# Reshaping a nanobody against a clostridial helix-turn-helix protein

The surface this nanobody covers is a largely hydrophobic patch where a loop runs into a helix, with backbone groups exposed for hydrogen bonding. It belongs to the target, an HTH cro/C1-type domain-containing protein from Clostridia.

Target sequence: MKNRIAEYRKKAGMSQDQLSKKIGISRPYLSDIERGIKIPGAIIVKKICNILKTNFEALFFTEDVHYSEHILLKTAGRER

Starting nanobody: QVKLEESGGGSVQTGGSLRLTCAASGRISEDMDFGWFRQAPGKEREFVSGINWGFPFTGYADSVKGRFTISRDNAKNTVDLQMNSLKPEDTAIYYCAAGDEGHDMSDEKYYAYWGQGTQVTVSS

Numbering is sequential along each chain, with no antibody scheme. Initially, the binder's CDR2 lays F55 against target A42 and K46, and F57 against a nonpolar cluster around target V45. In CDR3, H103 and M105 pair their backbones with target G41 and I39, respectively, while D31 in CDR1 forms a salt bridge with target K46.

All structures and effects on binding here are computational predictions, not measurements. A script chooses the substitutions and applies them to the parent sequence, the best design so far.

## G59K+E101G

Tighter or looser binding after G59K+E101G? Much looser, by prediction. In the parent sequence, G59 in CDR2 grazes target M1 and I39, and E101 in CDR3 grazes target I43. The variant cannot be placed reliably on the target. Lysine may fit poorly beside those nonpolar residues, but the substitutions are not tested separately.

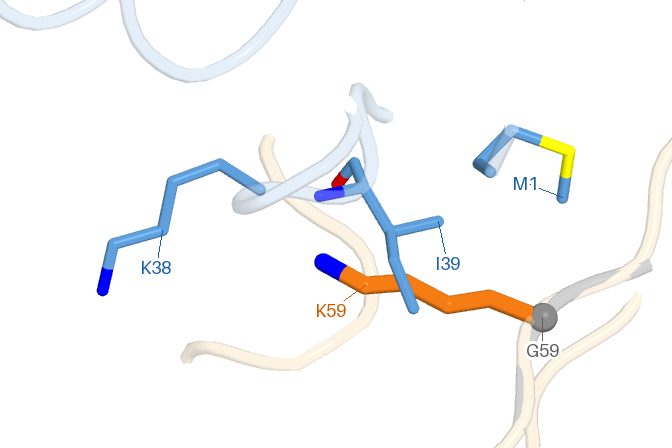
G59K overlaid on the parent pose, with the old side chain gray, the new one orange, and target M1, K38 and I39 blue. The close-ups each come from a single predicted structure, whose polar contacts are dashed; the discussion ignores those that don't recur across predictions.

## P56A

Does P56A improve affinity? No, predicted affinity holds about steady, and the parent sequence stays. Proline in CDR2 rests against target F56, whereas alanine finds no lasting partner. Elsewhere, binder D31 gains contact with target I43. The proline's packing appears dispensable, or its loss is offset.

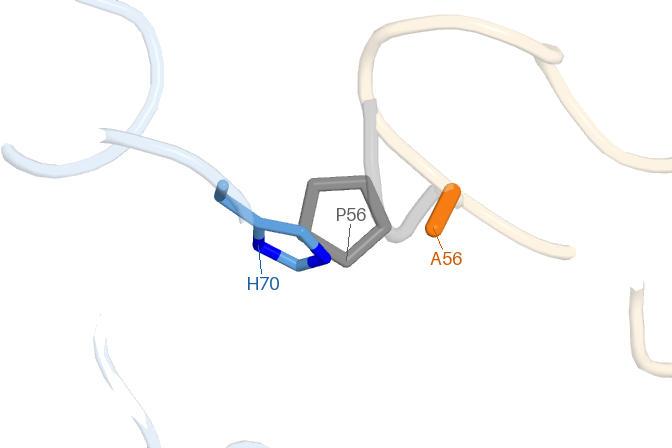
P56A with target H70, the old binder overlaid on the new pose.

## N52W+Y111V

Is binding enhanced by N52W+Y111V? No, it is predicted to be greatly diminished. N52 in CDR2 lies against target A42, while Y111 in CDR3 has no stable target contact. The variant has no dependable docking geometry. Crowding by tryptophan is plausible, though losing the tyrosine could also disturb CDR3.

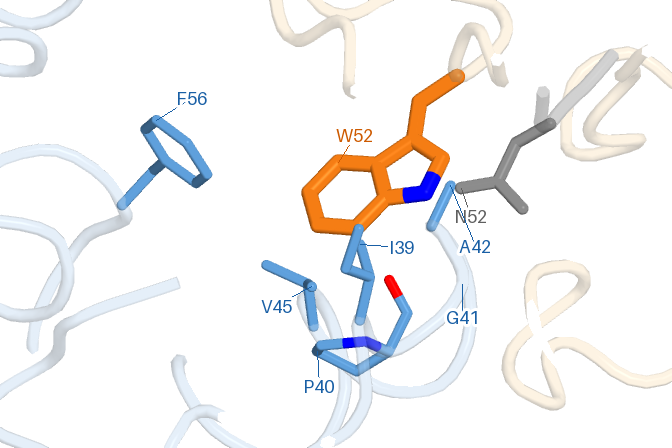
N52W among target I39, P40, G41, A42, V45 and F56.

## D33N+G102S

How does D33N+G102S affect the bound state? The modelled bound state is destabilised. D33 in CDR1 touches target G41 and A42 and hydrogen-bonds to the A42 backbone, while G102 in CDR3 skims target G41, I43 and I44. The variant's placement is uncertain. Neutral asparagine may suit the start of the target helix less well than aspartate, but the serine could contribute too.

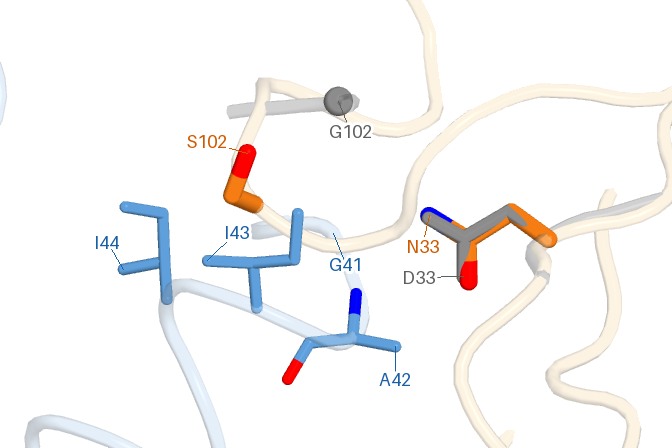
D33N+G102S overlaid on the parent pose, beside target G41, A42, I43 and I44.

## F55R+G59D

What is the binding consequence of F55R+G59D? Sharply reduced binding is expected. In the parent's CDR2, F55 lies against target A42 and K46, and G59 sits close to target M1 and I39. No trustworthy complex emerges for the variant. Both substitutions bring charge to a mostly nonpolar surface, and arginine might repel target K46, so either could be responsible.

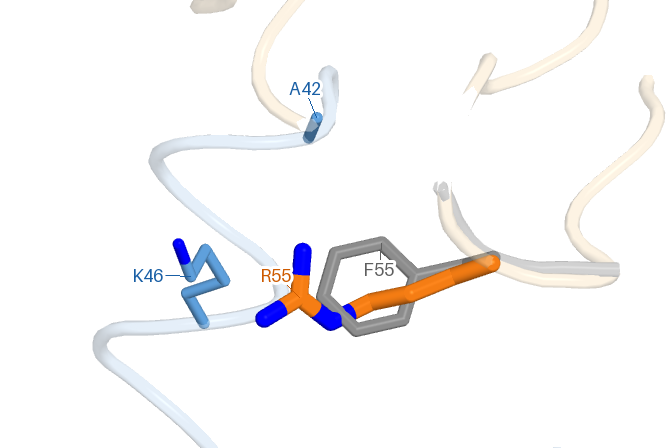
F55R superimposed on the parent pose, with target A42 and K46.

## D33T

Tighter or looser binding after D33T? Far looser, as computed. The binder's aspartate hydrogen-bonds to the backbone of target A42, and with threonine no clear binding arrangement is found. This single substitution shows that position 33 matters. Backbone NH groups at a helix start favor a nearby negative charge, which neutral, branched threonine cannot supply, a likely reason for the loss.

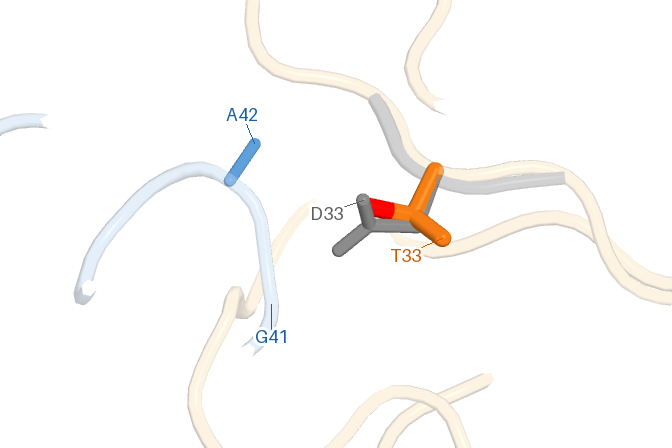
D33T overlaid on the parent pose, next to target G41 and A42.

## E101G+G102K

Does E101G+G102K improve affinity? Yes, predicted affinity improves, and this variant becomes the parent sequence. Both CDR3 positions previously only brush the target. Now G101 makes backbone-to-backbone hydrogen bonds with target A42 and I43, and K102 leans on that same I43. Glycine may let the loop approach the helix start, although neither substitution is isolated. The gain comes despite losing binder D31's salt bridge and some packing by D33 and F57; D31 now meets target I43.

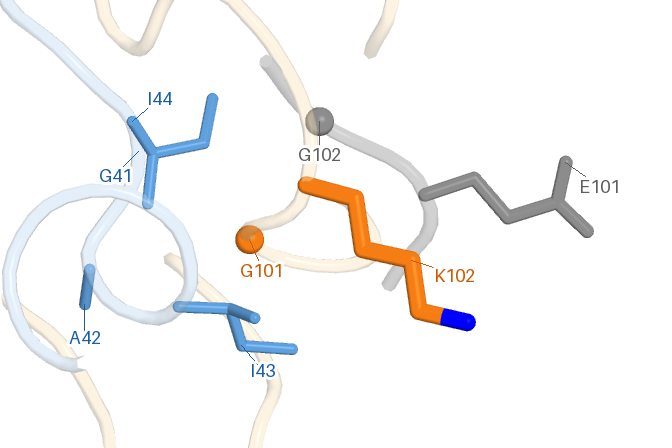
E101G+G102K with target G41, A42, I43 and I44, the old binder overlaid on the new pose.

## F57R

Is binding enhanced by F57R? No, modelled binding is diminished. F57 in CDR2 nestles among target M1, I39, A42, V45, F56 and F60, of which arginine keeps only M1 and F60. A charged, flexible chain probably fills this hydrophobic hollow poorly. Binder D31 regains its salt bridge and D104 gains a hydrogen bond to the target I39 backbone, without making up the difference.

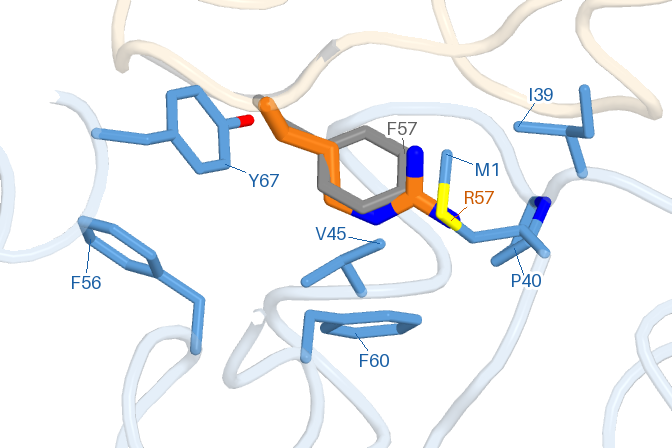
F57R with target residues including M1, I39, V45, F56 and F60.

## M105F

How would you characterise the impact of M105F on the bound state? It is strongly destabilised in the prediction. M105 in CDR3 holds target I39 through both side-chain packing and a backbone hydrogen bond. With phenylalanine, the binder has no reliable placement. A rigid ring may not fit where flexible methionine does, and could pull the paired backbones apart.

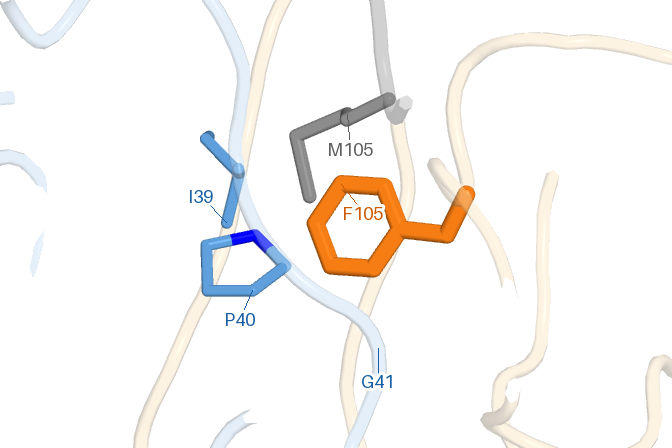
M105F beside target I39, P40 and G41.

## N52G

What does N52G mean for binding? Greatly enhanced binding is predicted, and N52G joins E101G+G102K in the parent sequence. Asparagine in CDR2 presses against target A42, whereas glycine hardly reaches it. No new contact explains the gain. Removing the side chain may relieve crowding or free the loop's backbone, which would fit the poor result of the variant with tryptophan here.

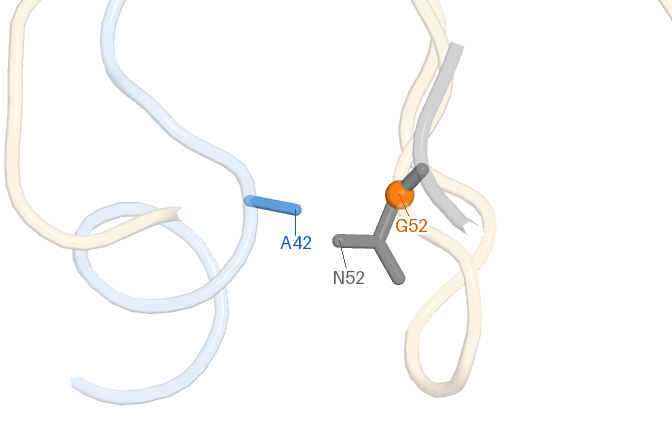
N52G next to target A42.

## D33Y

Tighter or looser binding after D33Y? Much looser binding is expected. Binder D33 still hydrogen-bonds to the target A42 backbone in the parent sequence, while the tyrosine variant cannot be docked with confidence. As with threonine, losing the carboxylate is a likely cause, and the ring's bulk may add to it.

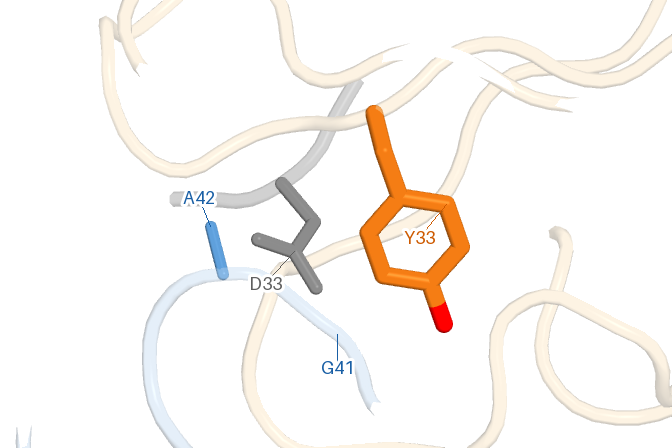
D33Y beside target G41 and A42.

## P56Y+G101R

Does P56Y+G101R improve affinity? No, computed affinity drops steeply. Tyrosine in CDR2 settles against target F56, which the proline by now only grazes. In CDR3, however, G101's backbone hydrogen bonds to target A42, I43 and I44 give way to a faint contact between arginine and I43. Those lost bonds are the likelier cause, though the pairing prevents a firm assignment.

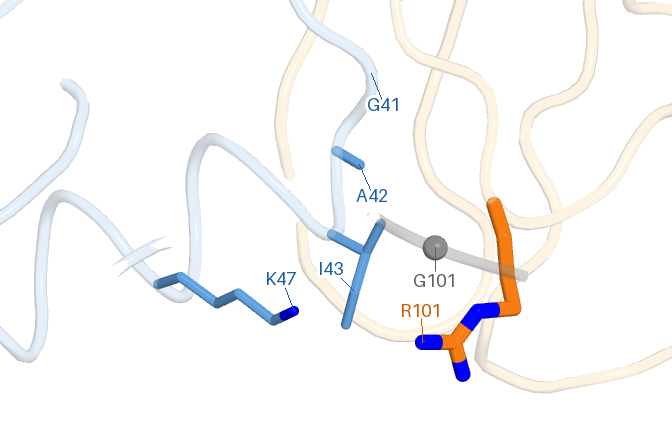
G101R with target G41, A42, I43 and K47.

## G59D+D104S

Is binding enhanced by G59D+D104S? No, it is severely diminished in the prediction. D104 in CDR3 lies against target Y29 and K38, its backbone hydrogen-bonding to Y29, and binder G59 skims target M1 and I39. The variant's contacts are too uncertain to read. Every variant with a charge at position 59 fares badly, but always alongside another substitution, so losing the aspartate near target K38 may matter as well.

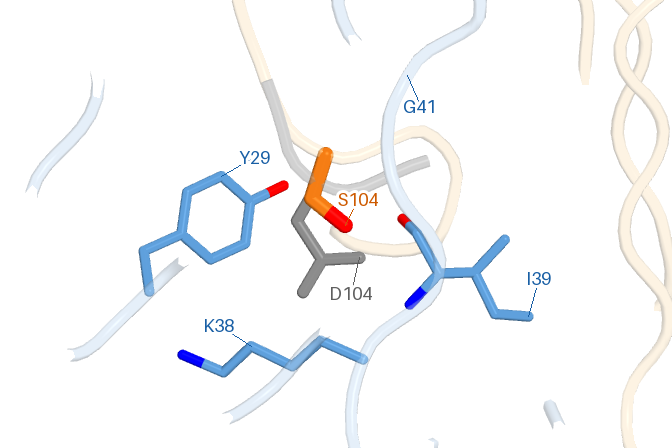
D104S overlaid on the parent pose, with target Y29, K38, I39 and G41.

## D33E+G101R

What does D33E+G101R do to the bound state? The computed bound state is destabilised. Glutamate in CDR1 preserves the hydrogen bond to target A42 and adds packing against target G41. Arginine in CDR3 loses glycine's backbone bonds and makes no steady contact. Binder K102 also comes near the like-charged target K47, while binder F57 and D104 lose their packing with target I39 and K38, respectively. Suspicion again falls on G101R, but D33E is not shown to be harmless.

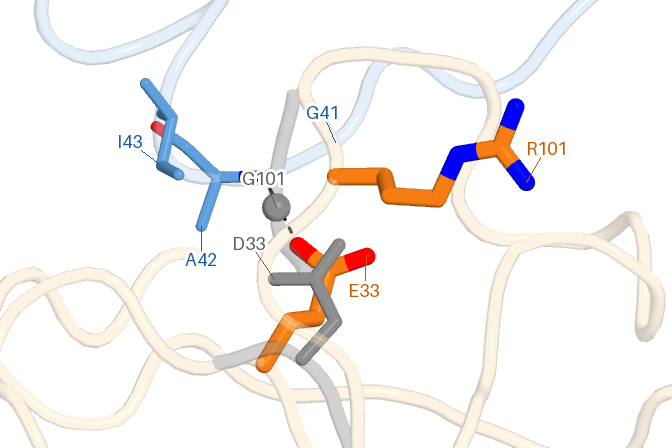
D33E+G101R beside target G41, A42 and I43.

## D33T+M105F

How would you summarise the effect of D33T+M105F? Greatly reduced binding, by prediction. In the parent sequence, D33 bonds to the backbone of target A42 and M105 to that of target I39. The variant yields no convincing complex. Each substitution is damaging alone in an earlier parent, and the changes adopted since do not rescue the pair.

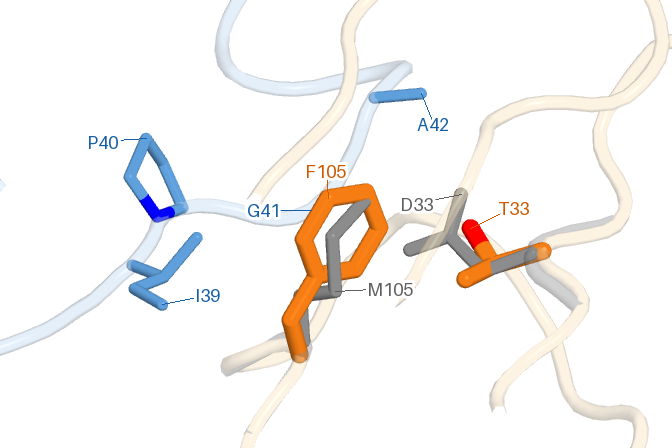
D33T+M105F superimposed on the parent pose, with target I39, P40, G41 and A42.

## F57W+M105H

Tighter or looser binding after F57W+M105H? Far looser, as modelled. Binder F57 occupies the hydrophobic hollow and binder M105 covers target I39, but the variant's position on the target is unresolved. Tryptophan may be too large for the hollow, and histidine too rigid or polar to replace methionine. Their effects cannot be separated.

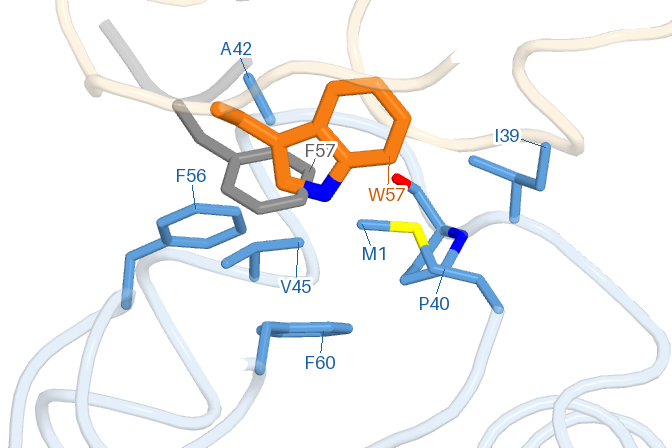
F57W among target residues including M1, I39, A42, V45, F56 and F60.

## What this target wants from a binder

The best design carries N52G+E101G+G102K. It is predicted to bind far better than the starting nanobody, with moderate confidence in its interface.

Final sequence: QVKLEESGGGSVQTGGSLRLTCAASGRISEDMDFGWFRQAPGKEREFVSGIGWGFPFTGYADSVKGRFTISRDNAKNTVDLQMNSLKPEDTAIYYCAAGDGKHDMSDEKYYAYWGQGTQVTVSS

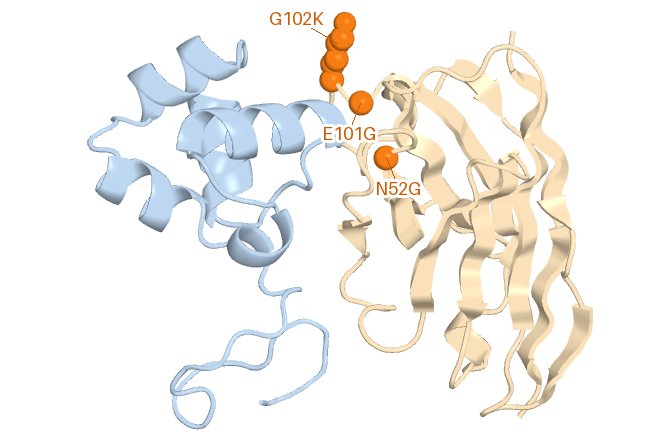
The whole final complex, with the target pale blue, the binder pale orange and the side chains that differ from the start as orange spheres.

The predictions favor a binder that follows the target's backbone where loop turns into helix. Binder G101 bonds to target A42, I43 and I44, binder H103 to target G41, and binder M105 to target I39. Aspartate at binder position 33 adds a hydrogen bond to target A42, and glycine is preferred at position 52, perhaps because it leaves room.

Around these bonds, the predictions favor well-fitted hydrophobic side chains: phenylalanine at binder position 57 for the hollow and flexible methionine at 105 for target I39. Binder F47 and F55 extend this packing, D31 and K102 cover target I43, and D104 meets target Y29 and K38, though their individual contributions are untested.

Single substitutions argue against threonine or tyrosine at binder position 33, arginine at 57 and phenylalanine at 105. Paired substitutions suggest, less firmly, avoiding bulk at 52 and 101 and charge at 55 and 59.